The starting design is a helical minibinder of 93 residues, set against a phage baseplate plug family protein from Desulfovibrio, possibly just one domain of it.

Target sequence: MLELPLEATVNQEFLVTLGEQDCTVALYQRGAGMYLDLRVGGVTVCQGAICQPGIGIIQAATDTFEGQLYMLDERSRPDQQQAPQWTGLGTRWRLYWLTPEEVDEVETANFEAALNG

Starting design: SKEEILLILLFNKLFNFIESLDKREQQKIIKKVVRLLKKFSKGDPKDAKKDANYFKKFIKKKAKKSKDKKQQKKFKFLIEILDLIEKYLKKIQ

The two are predicted to dock like this:
């Protein structure tokens, strides 16, 4: 697990190595929504993925990106997580990368995936 | 800590999963989740772990009484989530 250090700004883009993956992350707020773009080695994994607190940001193309990104509200209880605002990035709202092994432990208990897959 | 972040994610998953249960079961289970969360939020992982174990025993009893295979699967996944919560609460003691 790694924390991706964030700036409190409306738009940011940065390079980060997640495991052995060289990634470009763009994080930006448009209206009430916080969105993320991800490229791995120049390959676009997602664009405009909404950052909902405690929910995996990368919902598609799991074969291209290993692990998962989570935005967490560090001020509120787990059952009262609030949507991220740019003014609180890096303090109240922090971005984490979970390894595939950590994702396996957290997400294998997904009831709907287990029923349908 | 890593374990605390994983616990927050597991509690979020727990709340989302409970919403998939029928409303009668939701009411009974939500009270136990709120109790467990309050103990975790107080920073008492030993008391929270004990409460998670009691919660798990309660769900195991409901799974044994259930005649619906779909409902039994739901309870088994709830037990798996609680097992992981208990595991990480033990690690932060």
């Amino acid at each position: 697990m790694l924390e991706l250090p964030l700036e409190a700004t409306v738009n940011q883009e940065f390079l980060v190595t997640l495991g052995e993956q060289d990634c470009t992350v763009a994080l930006y707020q448009r209206g009430a929504g916080m969105y993320l773009d991800l490229r791995v080695g120049g390959v676009t994994v997602c664009q405009g993925a909404i950052c909902q607190p405690g929910i995996g940001i990368i919902q598609a193309a799991t074969d291209t990106f290993e692990g998962q990104l989570y935005m967490l509200d560090e001020r509120s209880r787990p059952d009262q997580q609030q949507a991220p605002q740019w003014t609180g990035l890096g303090t109240r709202w922090r971005l984490y990368w979970l390894t595939p092994e950590e994702v396996d432990e957290v997400e294998t208990a997904n009831f709907e995936a287990a029923l349908n897959g | 800590s890593k374990e605390e972040i994983l616990l927050i994610l597991l509690f979020n998953k727990l709340f989302n999963f409970i919403e998939s249960l029928d409303k009668r079961e939701q009411q009974k289970i939500i009270k136990k989740v709120v109790r467990l969360l309050k103990k975790f939020s107080k920073g008492d992982p030993k008391d929270a772990k004990k409460d998670a174990n009691y919660f798990k025993k309660f769900i195991k009893k409901k799974a044994k009484k259930s005649k619906d295979k779909k409902q039994q699967k739901k309870f088994k996944f709830l037990i798996e989530i609680l097992d992981l919560i208990e595991k990480y609460l033990k690690k932060i003691q």

All structures and changes in binding described here come from computation, not experiment.

Binder helix 1 supplies most of the interface. Its I5, L6, L9 and L10 cover a largely nonpolar patch formed by target M1, G54, Y70, L72, Y96, L98 and V106. Binder I8, F11 and F15, with L37 from helix 2, meet the target loop at P78 and D79. Binder F17 and F77 rest on target F111, while K2 and K87 form salt bridges with target E102 and E105, respectively.

## Trial 1: L10K+F17N

Binder L10 packs against target V106, and F17 against target F111. Replacing both is predicted to be harmful, and the starting design remains the working design. No reliable pose emerges. Losing nonpolar cover at both sites is a likely cause, though neither mutation is isolated.

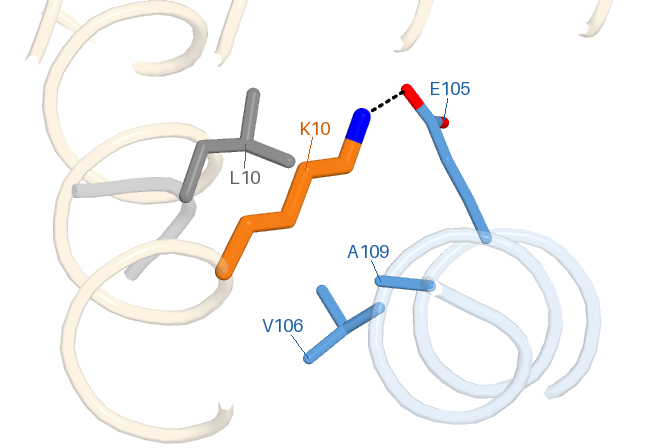
Binder L10K near target E105, V106 and A109, with the old side chain gray, the new one orange and target residues blue. Each close-up shows one of several predicted models, with close polar atoms joined by dashes; the text follows the consensus of the predictions, so the two can differ.

## Trial 2: L37I

In helix 2, L37 lies against target P78 and D79. The prediction is that isoleucine is very helpful, so this becomes the working design. I37 keeps those contacts and adds target R77. Binder K38 also reaches R77, and binder N12 gains a hydrogen bond to the P78 backbone. Branching closer to the main chain may let this loop seat more snugly.

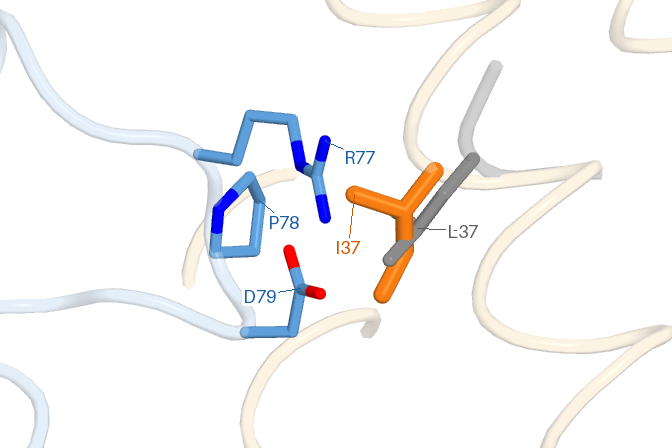
Binder L37I beside target R77, P78 and D79.

## Trial 3: L9S+I37M

Binder L9 touches target G54, Y70 and L72, while I37 holds the R77–D79 loop. This pair is predicted to be very harmful and is dropped. The binder has no dependable pose. Serine probably leaves a gap in the nonpolar patch, and flexible methionine may support the loop poorly, but their effects cannot be separated.

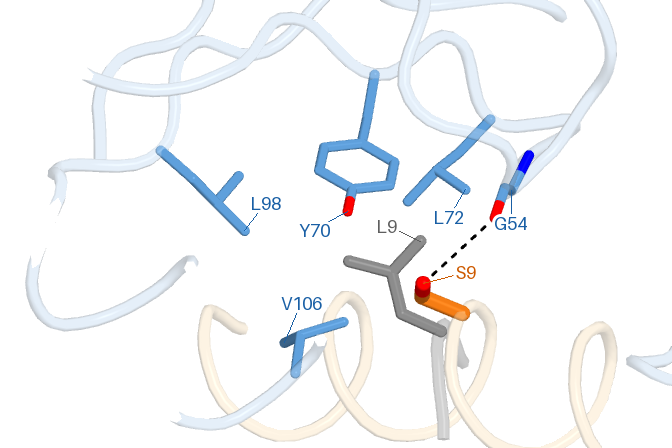
Binder L9S among target G54, Y70, L72, L98 and V106.

## Trial 4: K38D

Binder K38 lies against target R77, putting like charges close together. Reversing the charge is predicted to be harmless, with no real gain, so the lysine stays. D38 forms a salt bridge with R77, but binder S41 loses its contact with that arginine. The changes may offset each other, or the bridge may be worth little in competition with water.

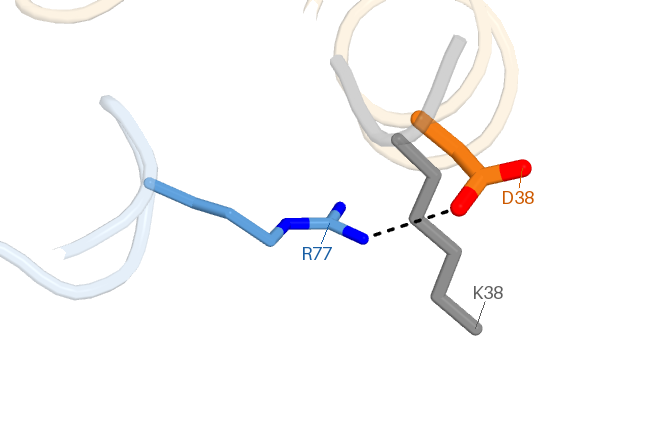
Binder K38D next to target R77.

## Trial 5: L9Q+K38E

Here the mutations replace L9, on target G54, Y70 and L72, and K38, beside target R77. Together they are predicted to be harmful and are not kept. The pose shifts, with Q9 hydrogen bonding to target Y70, N110 and the G54 backbone, and E38 pairing with R77. Binder I5 leaves target Y96, and L6 leaves target M1. Since an acid at 38 was tolerated alone, suspicion falls on glutamine, whose polar bonds may not repay the lost packing.

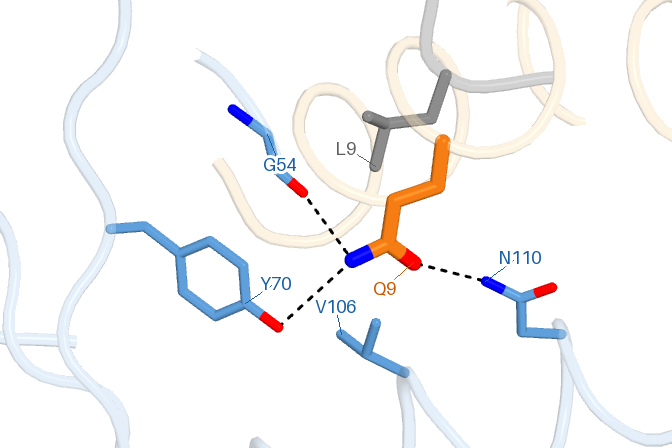
Binder L9Q with target G54, Y70, V106 and N110, the old binder overlaid on the new pose.

## Trial 6: K2D+K13I

Binder K2 touches target M1 and pairs with E102, whereas K13 only grazes target V106, E107 and A109. The predicted effect is harmful, leaving the working design unchanged. I13 finds target N110, but D2 puts a negative charge beside E102, and binder N12 loses its bond to target P78. Turning attraction into repulsion could explain the result, although position 13 may contribute.

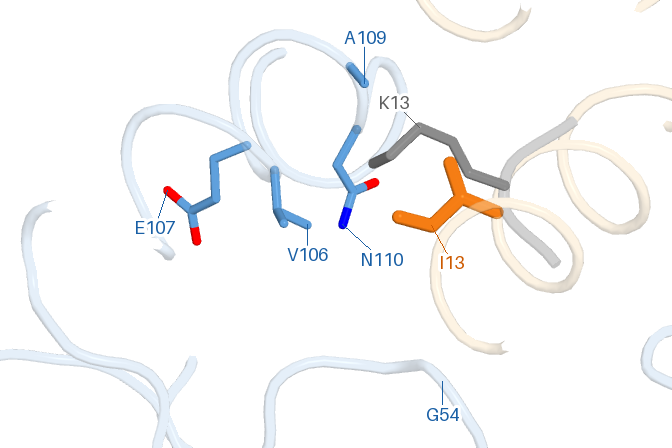
Binder K13I near target G54, V106, E107, A109 and N110.

## Trial 7: S41Y+F75L

Binder S41 rests against target R77, and F75 has no lasting target contact. Predicted to be very harmful, the combination is discarded. Y41 touches both R77 and P78, L75 stays off the interface, and binder N12 again loses its bond to P78. The ring may crowd the loop, or the change at 75 may disturb the binder's own packing.

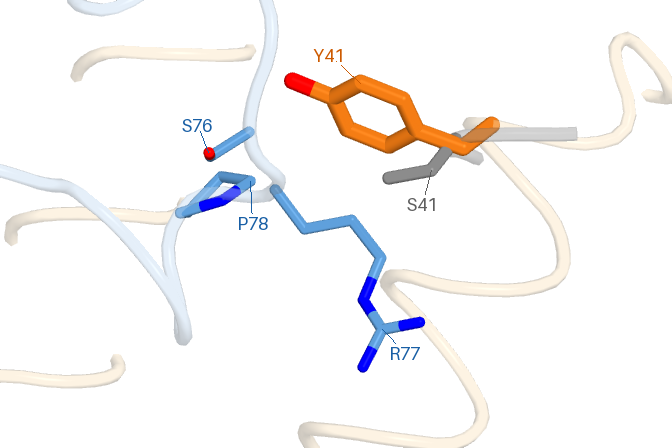
Binder S41Y beside target S76, R77 and P78.

## Trial 8: F15L+K38R

Binder F15 sits on target D79, and K38 on target R77. These mutations are predicted to be harmful and are not carried forward. L15 still touches D79, and R38 keeps a like charge near R77. However, binder I37 loses R77 and N12 loses its bond to target P78, suggesting that one or both mutations loosen the hold on the loop.

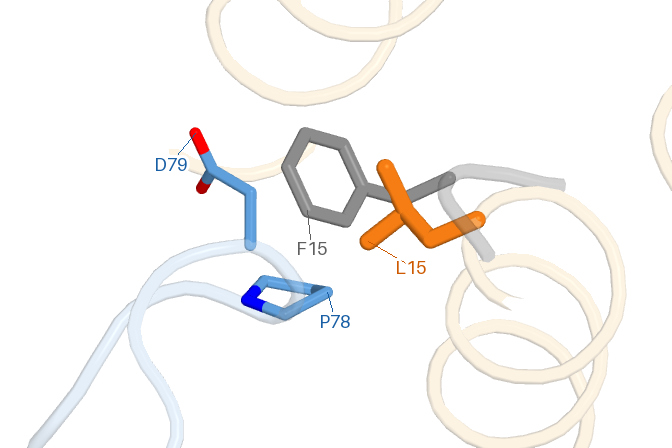
Binder F15L near target P78 and D79.

## Trial 9: K38S+F77L

Binder K38 contacts target R77, while binder F77, in helix 4, contacts target A109. Shrinking both is predicted to be harmless but no improvement, so the working design stands. S38 only brushes R77, binder V34 gains a backbone hydrogen bond to that residue, and L77 touches target A109 and E112. The lysine seems dispensable, and leucine may be large enough to replace the ring.

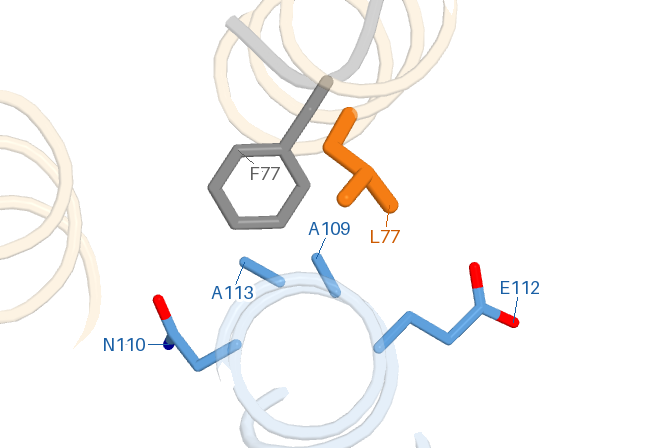
Binder F77L near target A109, N110, E112 and A113.

## Trial 10: F77L+K87N

This trial changes F77, on target A109, along with K87, which forms a salt bridge with target E105. Again the prediction is harmless, without benefit, and neither is adopted. L77 now meets target N110 and A114, N87 makes no stable target contact, and binder I5 slips off target L72. The lost bridge apparently matters little in this design.

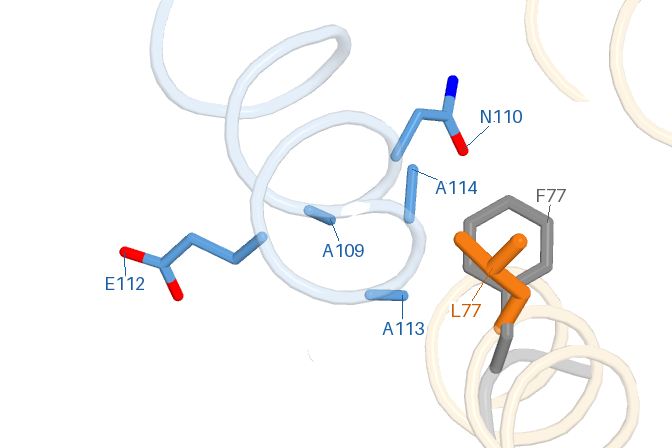
Binder F77L with target A109, N110, E112, A113 and A114.

## Trial 11: F11I+S41N

Binder F11 covers target P78, and S41 touches target R77. Changing them together is predicted to be harmful, so both are retained. I11 and N41 keep the same partners, but binder I37 loses P78 and K38 loses R77. Aromatic rings pack well on proline, so removing one may be costly, and a larger residue at 41 may also nudge the loop away.

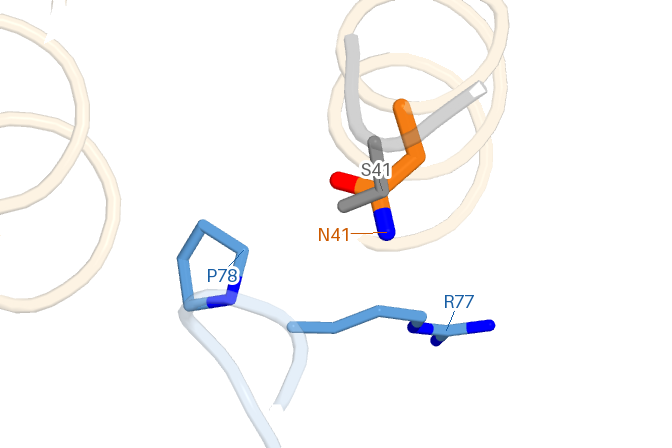
Binder S41N beside target R77 and P78.

## Trial 12: E3Y+L84K

Binder E3 has no consistent target contact, and L84 barely reaches target E105. This pair is predicted to be helpful, and both mutations enter the working design. K84 hydrogen bonds to the backbone of target D104 and E105 and lies along E105 and T108. Binder L9 gains target V106, and K13 gains target E107. Lysine suits this acidic stretch and its backbone carbonyls. Y3 remains off the interface, making K84 the likelier contributor, though it is not tested alone.

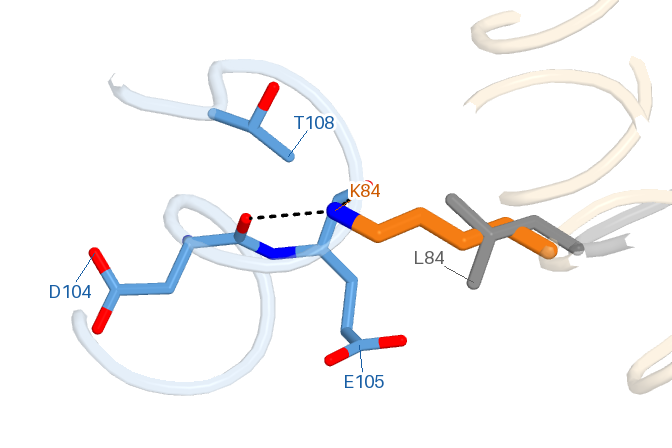
Binder L84K with target D104, E105 and T108.

## Trial 13: I37W+F77V

Binder I37 contacts target R77, P78 and D79, and binder F77 now rests on target F111 and A114. A harmful effect is predicted, and the pair is set aside. W37 loses D79, V77 no longer holds the target, and binder F17 comes off F111. Tryptophan may be too bulky for the loop, and valine too short to reach the target helix.

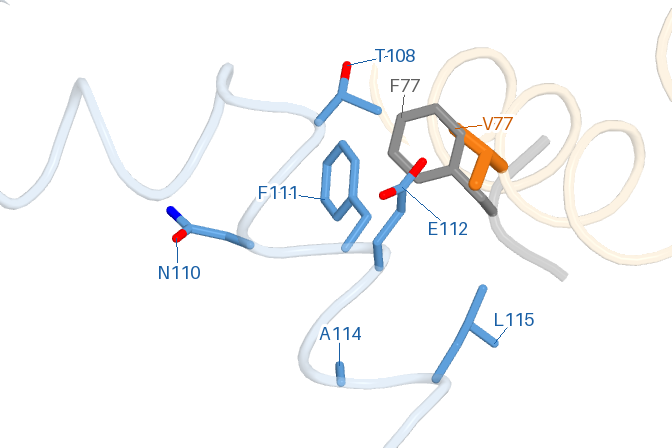
Binder F77V near target T108, N110, F111, E112, A114 and L115.

## Trial 14: L10Q+K70Q

Binder L10 packs against target V106, while K70 has no regular target partner. The two glutamines are predicted to be very harmful and are rejected. Q10 hydrogen bonds to the V106 backbone, and Q70 stays clear of the target. Other hydrogen bonds appear nearby, but binder L9 loses target L72 and L98. As in trial 1, a polar residue at 10 is a plausible culprit, here apparently unsettling its neighbor's packing.

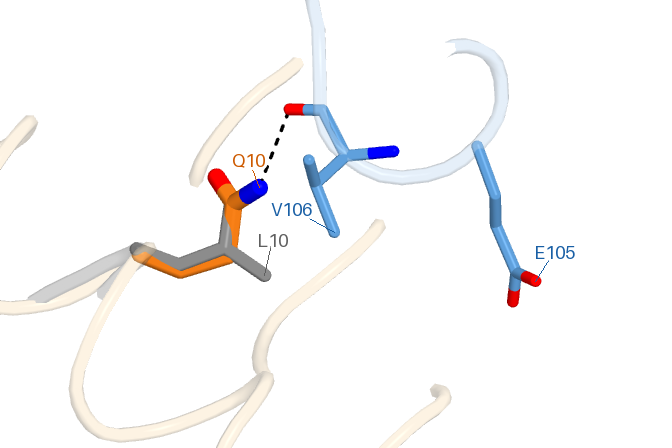
Binder L10Q beside target E105 and V106.

## Trial 15: N12I+K13E

Binder N12 hydrogen bonds to the backbone of target P78, while K13 touches target V106 and forms a salt bridge with E107. Replacing both is predicted to be helpful, giving a new working design. I12 packs against target G54, P78 and Q81, and E13 hydrogen bonds to the target T108 backbone. Binder I8 and F40 lose P78, and I37 loses target R77. Broader packing at 12 and the new bond at 13 may outweigh these losses, though the credit cannot be divided.

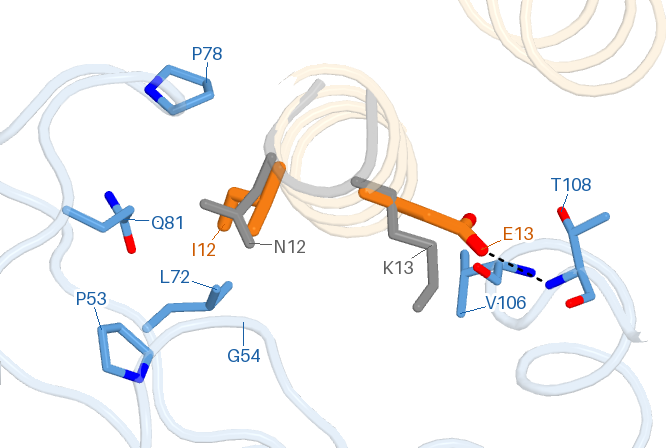
Binder N12I+K13E among target P53, G54, L72, P78, Q81, V106 and T108.

## Trial 16: S41Y

Binder S41 still sits against target R77. On its own, tyrosine is predicted to be very harmful, so serine stays. Y41 touches R77 and P78, while binder E13 loses its bond to target T108. The ring probably acts as a wedge at the loop, which could also account for trial 7.

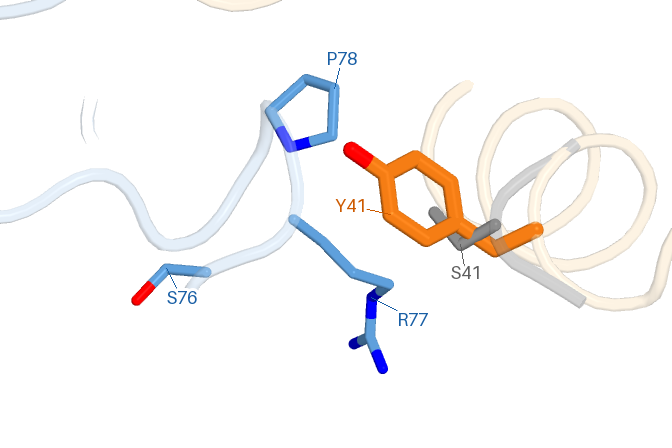
Binder S41Y against target S76, R77 and P78.

## The final design

The best design overall comes from trial 15 and carries E3Y+N12I+K13E+L37I+L84K. It is predicted to bind far better than the start, with a confidently modelled interface.

Final design: SKYEILLILLFIELFNFIESLDKREQQKIIKKVVRLIKKFSKGDPKDAKKDANYFKKFIKKKAKKSKDKKQQKKFKFLIEILDKIEKYLKKIQ

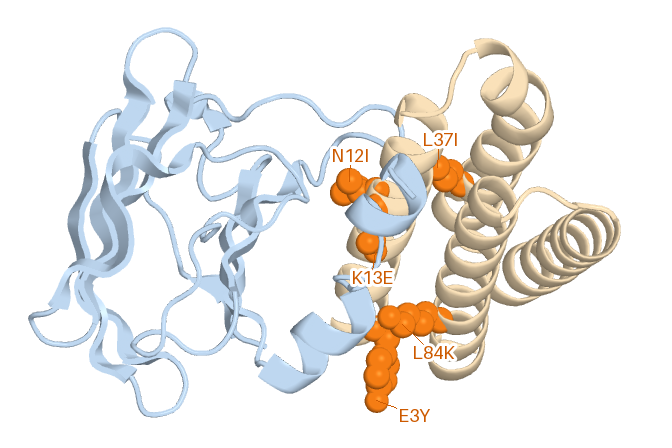
The whole final complex, with the target pale blue, the binder pale orange and side chains that differ from the start as orange spheres.

## What the target wants

The predictions favor a nonpolar face on helix 1, with binder I5, L6, L9 and L10 covering the patch around target M1, Y70, L72 and V106. Every design with a polar residue at 9 or 10 fares worse, even when hydrogen bonds form, although each also carries a second mutation.

At the target's R77–D79 loop, they favor isoleucine at binder position 37, the clearest single gain, and a small serine at 41, where tyrosine should be avoided. Binder F11 and F15 are best left aromatic, and I12 is favored together with E13, which reaches the target T108 backbone. Near target F111 and A114, the better designs keep binder F17 and a sizable nonpolar residue at 77, either phenylalanine or leucine.

Around target E102, D104 and E105, the predictions lean toward lysine at binder positions 2 and 84 and away from an acid at 2. Salt bridges alone are a weak guide, since neither adding one at 38 nor removing one at 87 noticeably changes predicted binding.